Researcher: The target is ribosomal protein bS16 from Deinococcus radiodurans: MVKIRLSRFGSAHNPHYRIVVADVRRPRDGGYIESLGHYDPRKTSENFLKIDVERANHWIAQGAQPTDTARRLLRSQGVKISKK

The starting minibinder has 93 residues: SLNEYYKKYFLREAEKAGETPLELSNLALNAKTKKQVNELADKIVALLSTATEKERLFYAMLLDVIVMAEEIYGDEEEYDMQEVMRLWYEENQ

Backbone model:
Amino acid sequence: MVKIRLSRFGSAHNPHYRIVVADVRRPRDGGYIESLGHYDPRKTSENFLKIDVERANHWIAQGAQPTDTARRLLRSQGVKISKK
Amino acid sequence: SLNEYYKKYFLREAEKAGETPLELSNLALNAKTKKQVNELADKIVALLSTATEKERLFYAMLLDVIVMAEEIYGDEEEYDMQEVMRLWYEENQ
């Protein structure tokens, strides 16, 4: 029902992404429920990938299903979810 | 397709970003299975902590291609990554 996925917000020359909670019943270009963080390659080495671990854990506990790539990024930032 | 501009685009962008991006682009072009795509994604994520800004920009593009592949193929064993890269290129020109 609810997924965690990457959502693109940049252009080909300046790509950046949010990791978002979204309802699978909406089109892929529809809105999202909540942003959990970002992957912005142009930010500093300390800030280019940020995930709100508490909010991610909350949504996972509510049954949200990360896509495979989102799962990898979440785990890399300390979210405790199984490897798929 | 007779038009293979997408391959040239990915390889040129990778070459601008460095040797490792170029190696990963070739892995993407040759990937035919979900397992190979997962291995590629694992490599990219493991490299992020030491990546330069140029590499991070290029890896963002590859991750976007992988996400598109996951949306198209899901749990299928076979992934046509050249087709996904071509579709990505067409949507992003």

Where do they meet?

Modeller: Mainly along binder helices 3 and 4. They cover the target helix bearing D68, T69, R72 and L73, strand residues R8, Y17 and Y39, and a loop containing P41 and F48. All structures and binding effects here are computed estimates, which experiments would have to confirm.

Researcher: With the starting design as the reference, what does K34H+R56I do?

Modeller: The predicted effect is negative, and the mutant has no reliable placement. Binder K34, in helix 3, normally pairs with target D68, while R56, in helix 4, hydrogen-bonds to the backbone of target Y39, P41 and K43. Isoleucine's side chain cannot donate such bonds, and histidine is mostly uncharged, so either mutation could contribute.

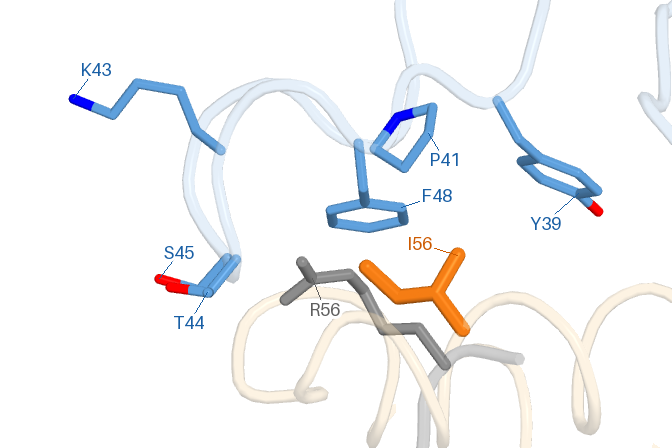
R56I beside target Y39, P41, K43 and F48, with the old side chain gray, the new one orange and target residues blue. These views use one predicted model apiece and draw its polar contacts as dashes; the text counts only contacts that most of the models share.

Researcher: And D42E+E53L+D64H+E70S?

Modeller: The modelled interaction gets weaker, leaving the binding geometry uncertain. In the reference, binder D42 and D64 form salt bridges with target R72 and R8, and E70 hydrogen-bonds to target T69. Removing acids plausibly suits this arginine-bearing surface poorly.

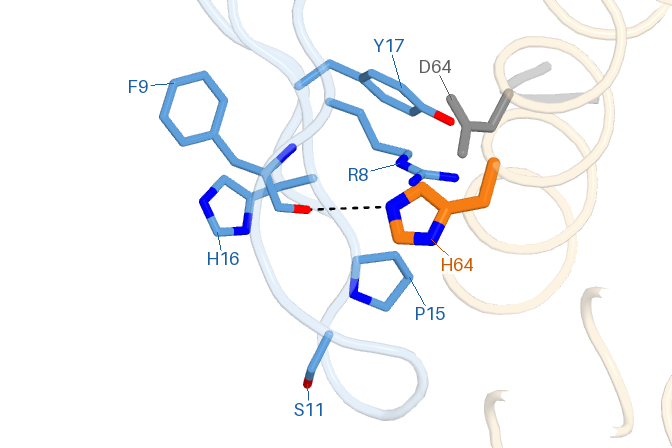
D64H with target R8, P15 and Y17.

Researcher: What about K34R+N92Q?

Modeller: The predicted effect is neutral, so the reference stays. Arginine keeps the salt bridge to target D68, though it also nears the positive target K84. Glutamine, in helix 5, hydrogen-bonds to target R8 just as asparagine does.

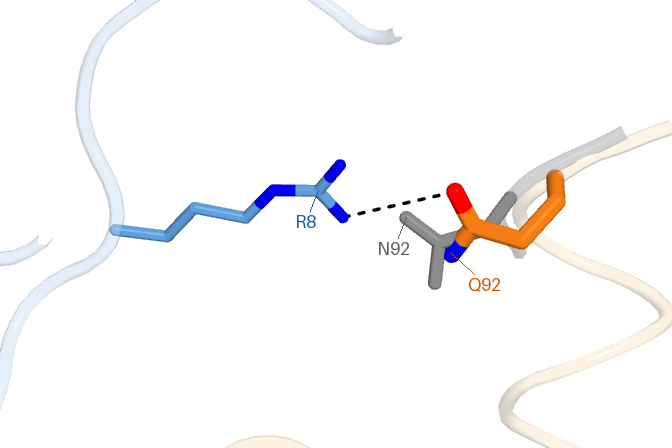
N92Q with target R8.

Researcher: How does K34F+R56N+I66F+E70W fare?

Modeller: The modelled interaction gets much weaker, and no dependable complex emerges. Phenylalanine cannot form a salt bridge with target D68, asparagine probably lacks arginine's reach into the target loop, and bulky rings at binder 66 and 70 may crowd target T69.

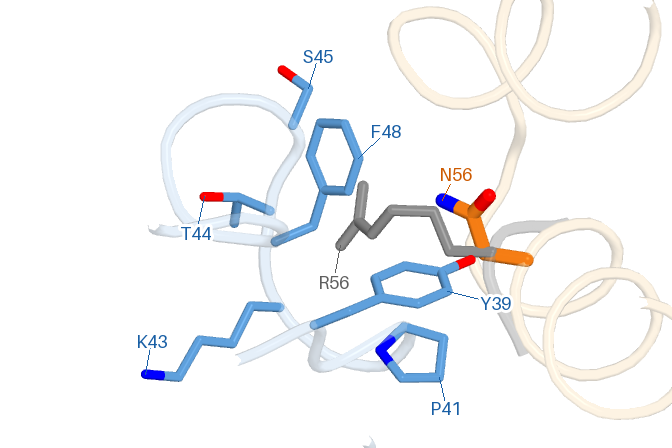
R56N with target Y39, P41, K43 and F48.

Researcher: What happens with N38D+L57T+A60G+W88E?

Modeller: The predicted effect is positive, and this becomes the reference. Binder D38 turns a hydrogen bond with target R72 into a salt bridge, despite lying near target D68. E88, replacing a tryptophan that only grazes target R8, pairs with that arginine, and binder E70 gains a bridge to R72. G60 trades contact with target Y39 for a backbone hydrogen bond to Y17, while T57 largely withdraws from target P41 and R42. Better charge pairing is a plausible cause, but no mutation is isolated.

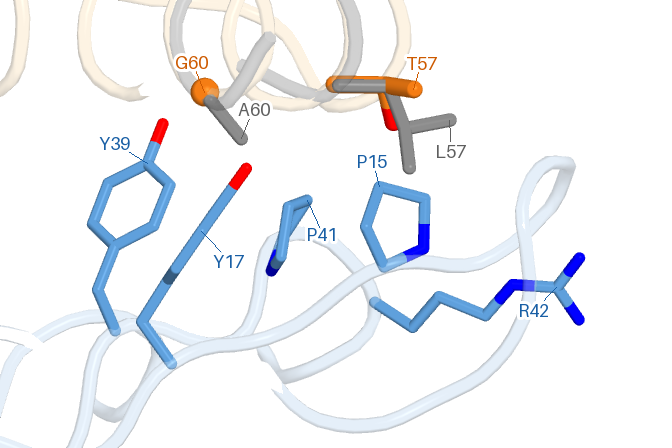
A60G and L57T with target Y17, Y39, P41 and R42.

Researcher: What about I66P+E70Q, both in helix 4?

Modeller: The predicted effect is strongly negative. Binder Q70 still hydrogen-bonds to target T69, but loses the bond to its backbone and the salt bridge to target R72. Position 66 has little target contact to lose, so proline may instead act by distorting the helix.

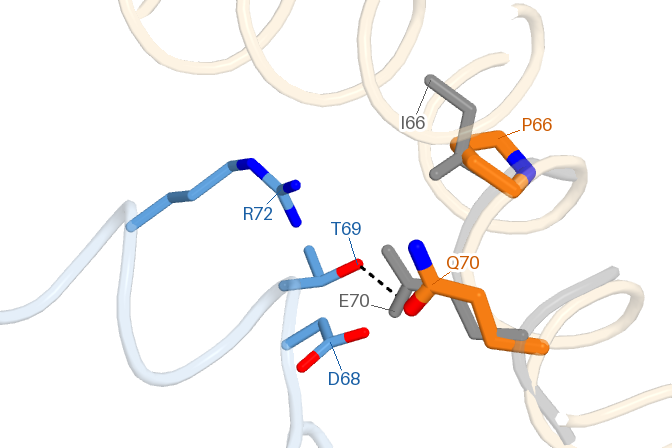
E70Q and I66P with target D68, T69 and R72.

Researcher: And D38W+V45Q+D64W+E70N?

Modeller: The modelled interaction becomes far weaker, without a trustworthy arrangement. The mutant gives up acids that pair with target R72 and R8, and puts a polar group where binder V45 rests against R72. Lost charge pairing and tryptophan's bulk are both possible causes.

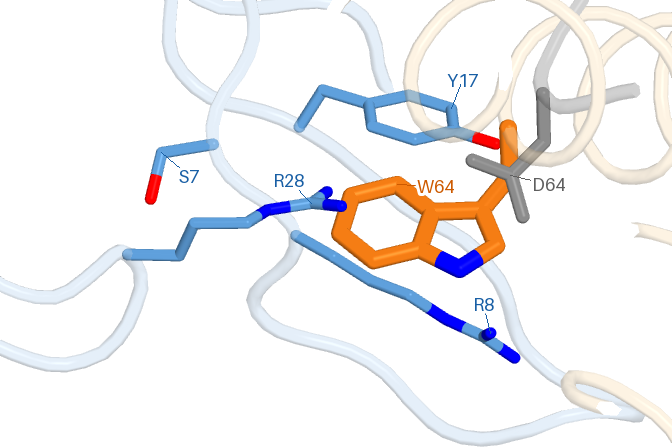
D64W with target R8, Y17 and R28.

Researcher: What does A41G+E53Q+T57L give?

Modeller: A stronger modelled interaction, so all three are carried forward. The restored binder L57 sits against target P41, a natural nonpolar partner. However, G41 and Q53 only skim target R72 and R42, and binder G60, E88 and N92 lose their bonds to target Y17 and R8. The contacts alone don't explain the gain.

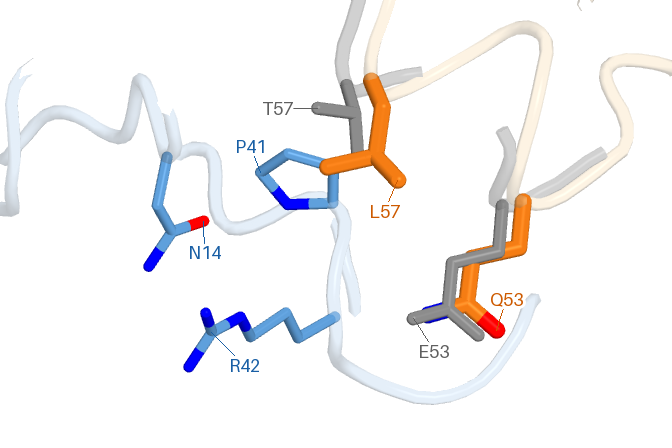
T57L and E53Q with target N14, P41 and R42.

Researcher: How about G41D+L63M+E70R?

Modeller: Here the predicted effect is negative. Binder D41 gains a hydrogen bond to target T69, and M63 keeps leucine's contact with target Y39. R70 pairs with target D68 but now faces R72 with a like charge, and binder V67 loses touch with T69. Pairing with D68 may not repay those costs.

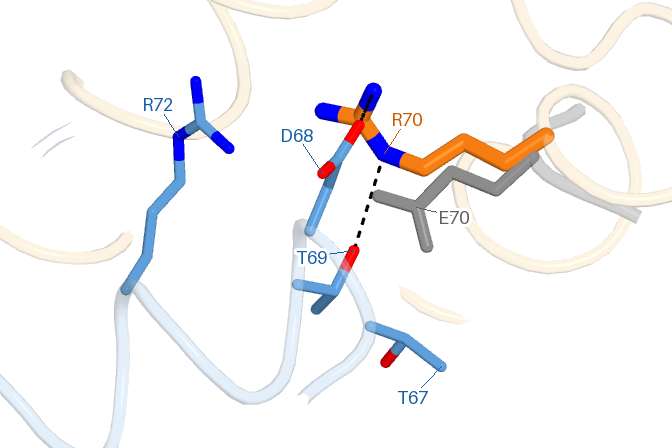
E70R with target D68, T69 and R72.

Researcher: What comes of Q53D+R56M?

Modeller: The modelled interaction gets considerably weaker. Binder M56 lies against target P41, S45 and F48, but arginine's hydrogen bonds to the target backbone disappear. D53 gives up only a marginal contact. That suggests nonpolar contact cannot replace those bonds, even with binder E88 and N92 returning to target R8.

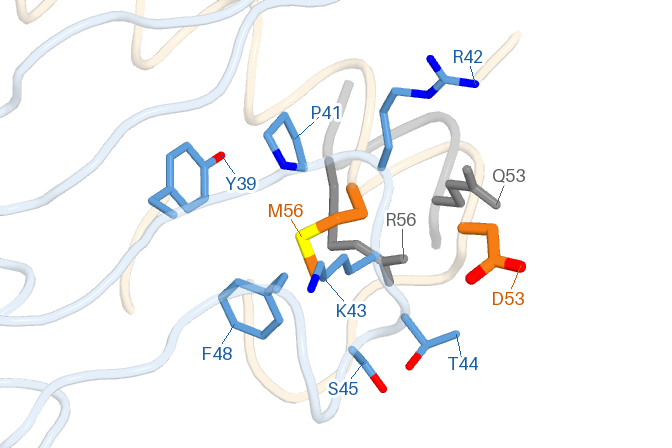
R56M and Q53D with target Y39, P41, K43 and F48.

Researcher: And G41W+V45W+L48F+M61K?

Modeller: The predicted effect is sharply negative, and the binder's position is unresolved. In the reference, binder V45 meets target R72, and L48 nestles against target Y39 and F48. Three larger side chains on this face of helix 3 probably overfill the space, though the new lysine near target P15 could also matter.

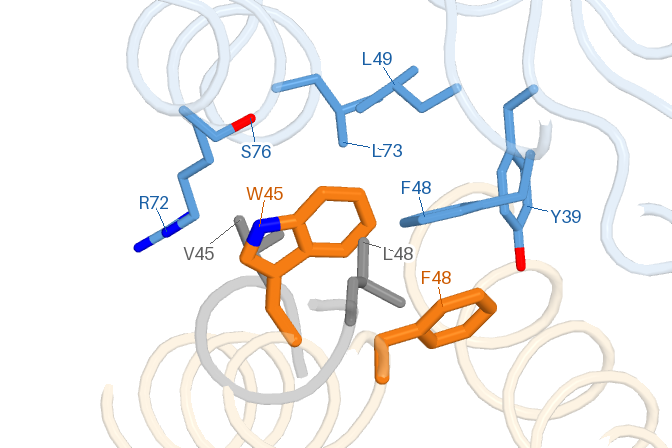
V45W and L48F with target Y39, F48, R72 and L73.

Researcher: What about V37Q+D75S?

Modeller: The modelled interaction gets stronger, making this the reference. Binder loop residue S75 sheds both a like-charge approach to target D68 and a salt bridge to target K84. Q37, in helix 3, has no lasting contact. Binder V67 gains contacts with target L6 and Y17, while the bridges from binder K34 to D68 and E70 to R72 vanish. Reduced repulsion and a better-seated valine may outweigh the losses.

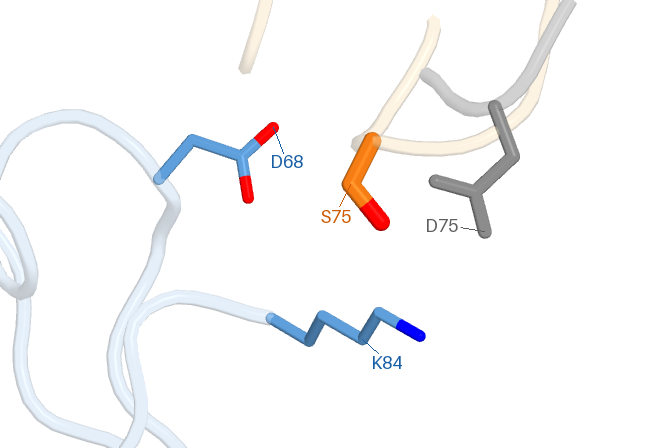
D75S with target D68 and K84.

Researcher: How does Q37V+Q53E+D64E compare?

Modeller: The modelled interaction is much weaker. Binder V37 and E53 scarcely reach the target. E64 keeps the salt bridge to target R8 but loses aspartate's hydrogen bond to target Y17, and binder V67 also leaves that ring. The longer acid may disturb the local fit, and the returning K34 and E70 salt bridges don't compensate.

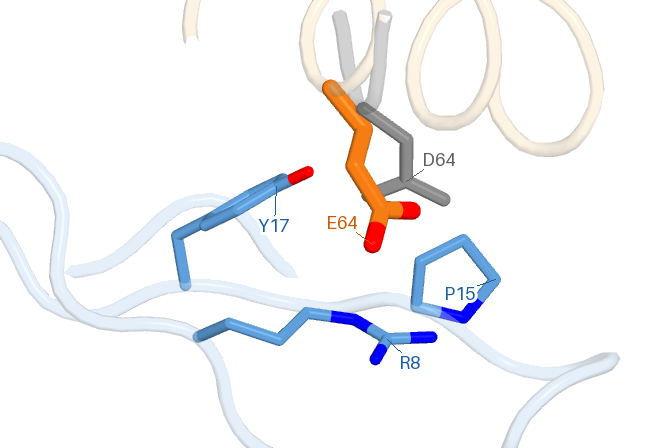
D64E with target R8, P15 and Y17.

Researcher: What does V45E+Q53L+E70S do?

Modeller: It has a large negative predicted effect, with no credible placement. Binder V45 normally fits against target R72 and L73, where a carboxylate might be too buried despite the nearby arginine. Serine at 70 is probably too short to reproduce glutamate's hold on target T69.

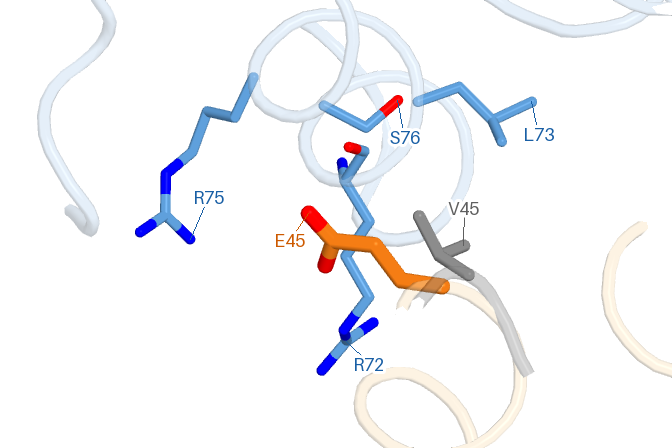
V45E with target R72, L73 and S76.

Researcher: And I44V+L57E+D64S?

Modeller: The modelled interaction gets weaker. Binder 44 stays clear of the target, and E57 still touches target P41. S64 keeps the hydrogen bond to target Y17 but loses the salt bridge to R8, and binder V67 slips off Y17. Binder E88 and N92 engage R8 instead, apparently without making up the difference.

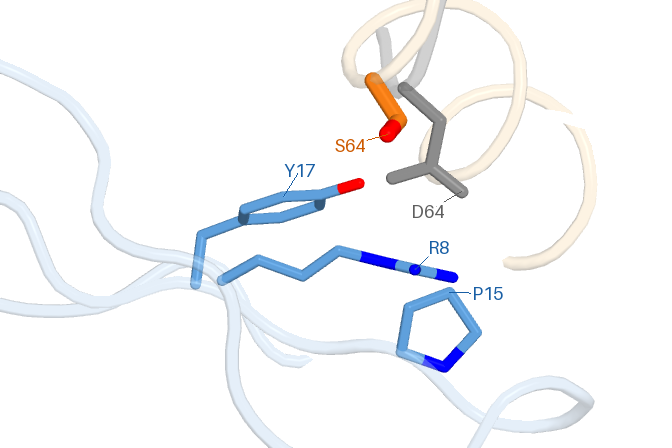
D64S with target R8, P15 and Y17.

Researcher: What happens with I66E+V67M+E70D?

Modeller: The predicted effect is heavily negative, and the binder shifts. Its E66 gains a salt bridge to target R72, but M67 trades target T69 for S7, and the shorter D70 loses the bond to T69's backbone. Binder V45 also leaves target L73, and R56 loses its bond to target P41. The local changes seem to unsettle distant contacts.

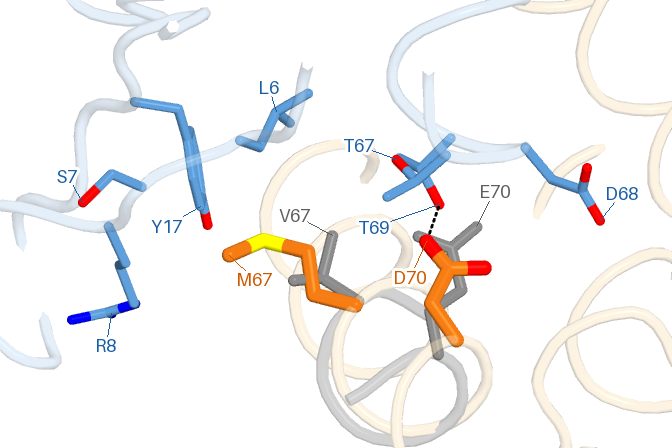
V67M and E70D with target L6, S7, Y17 and T69.

Researcher: What about Q53E+D64E?

Modeller: The predicted effect is negative, though less so than with Q37V included. Binder 53 remains peripheral. E64 again bridges to target R8 without hydrogen-bonding to Y17, and binder V67 loses its contact with that tyrosine.

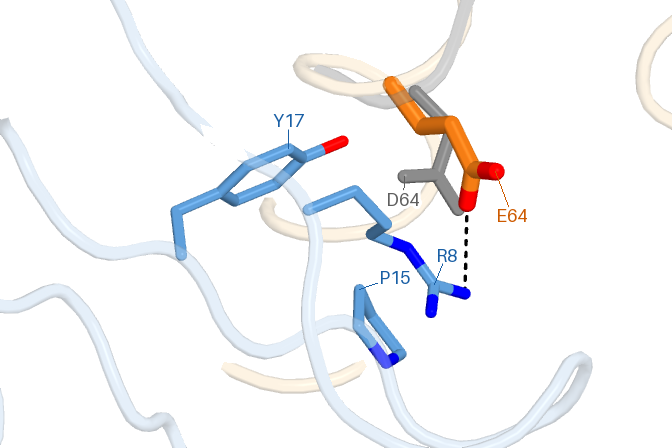
D64E with target R8, P15 and Y17.

Researcher: And Q37V+D64E?

Modeller: This too gives a weaker modelled interaction. E64 keeps both the salt bridge to target R8 and the hydrogen bond to Y17, so losing that bond cannot be the general explanation. Binder V45, L63 and V67 lose contact with target L73, Y39 and Y17, respectively. Every D64E mutant loses that V67 contact, which suggests the extra length disrupts packing, although D64E never appears alone.

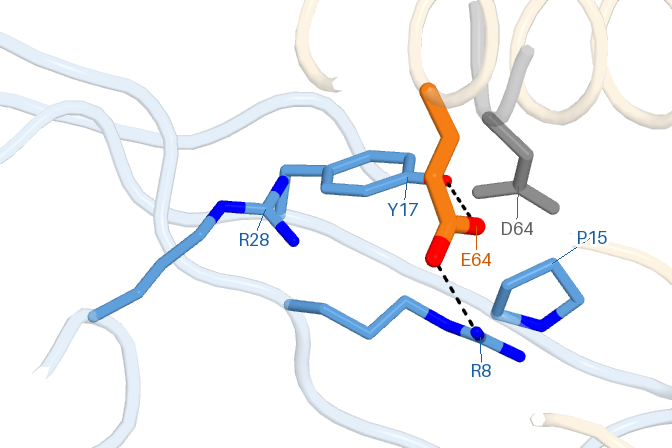
D64E with target R8, Y17 and R28.

Researcher: Which design is best overall?

Modeller: The one carrying V37Q+N38D+A41G+E53Q+A60G+D75S+W88E. Its modelled interaction is far stronger than the starting design's, and its interface is confidently predicted. Its sequence is: SLNEYYKKYFLREAEKAGETPLELSNLALNAKTKKQQDELGDKIVALLSTATQKERLFYGMLLDVIVMAEEIYGSEEEYDMQEVMRLEYEENQ

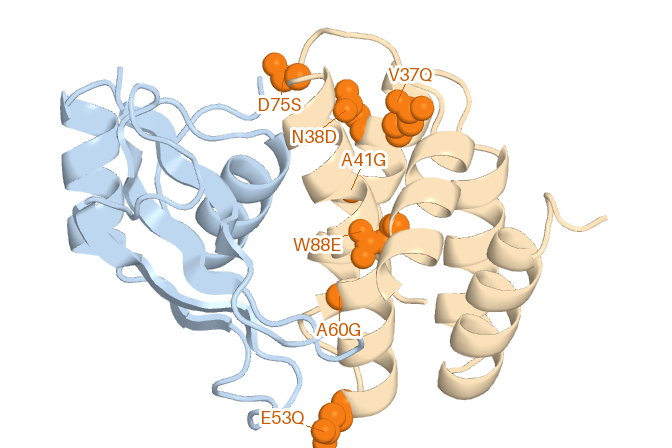
The final complex, with the target pale blue, the binder pale orange and side chains that differ from the start as orange spheres.

Researcher: So what does this target want from a binder?

Modeller: The predictions favor acids facing its arginines: binder D38 and D42 at target R72, and the short D64 at target R8 and Y17. They favor binder R56 for hydrogen bonds to the target backbone from Y39 to K43, and E70 for bonds to target T69. Among these polar anchors, they favor modest aliphatic side chains: binder V45 against target R72 and L73, L48 against Y39 and F48, L57 against P41, L63 against Y39, and V67 against L6, Y17 and T69.

The predictions disfavor mutants that replace binder R56, D64 or E70, put bulky rings on the contact face, make position 45 polar or place proline in helix 4. An acid at binder 75, near target D68, may also be best avoided. These mutations come in groups, so individual roles remain inferences, and an extra salt bridge does not reliably bring a predicted gain when the surrounding fit suffers.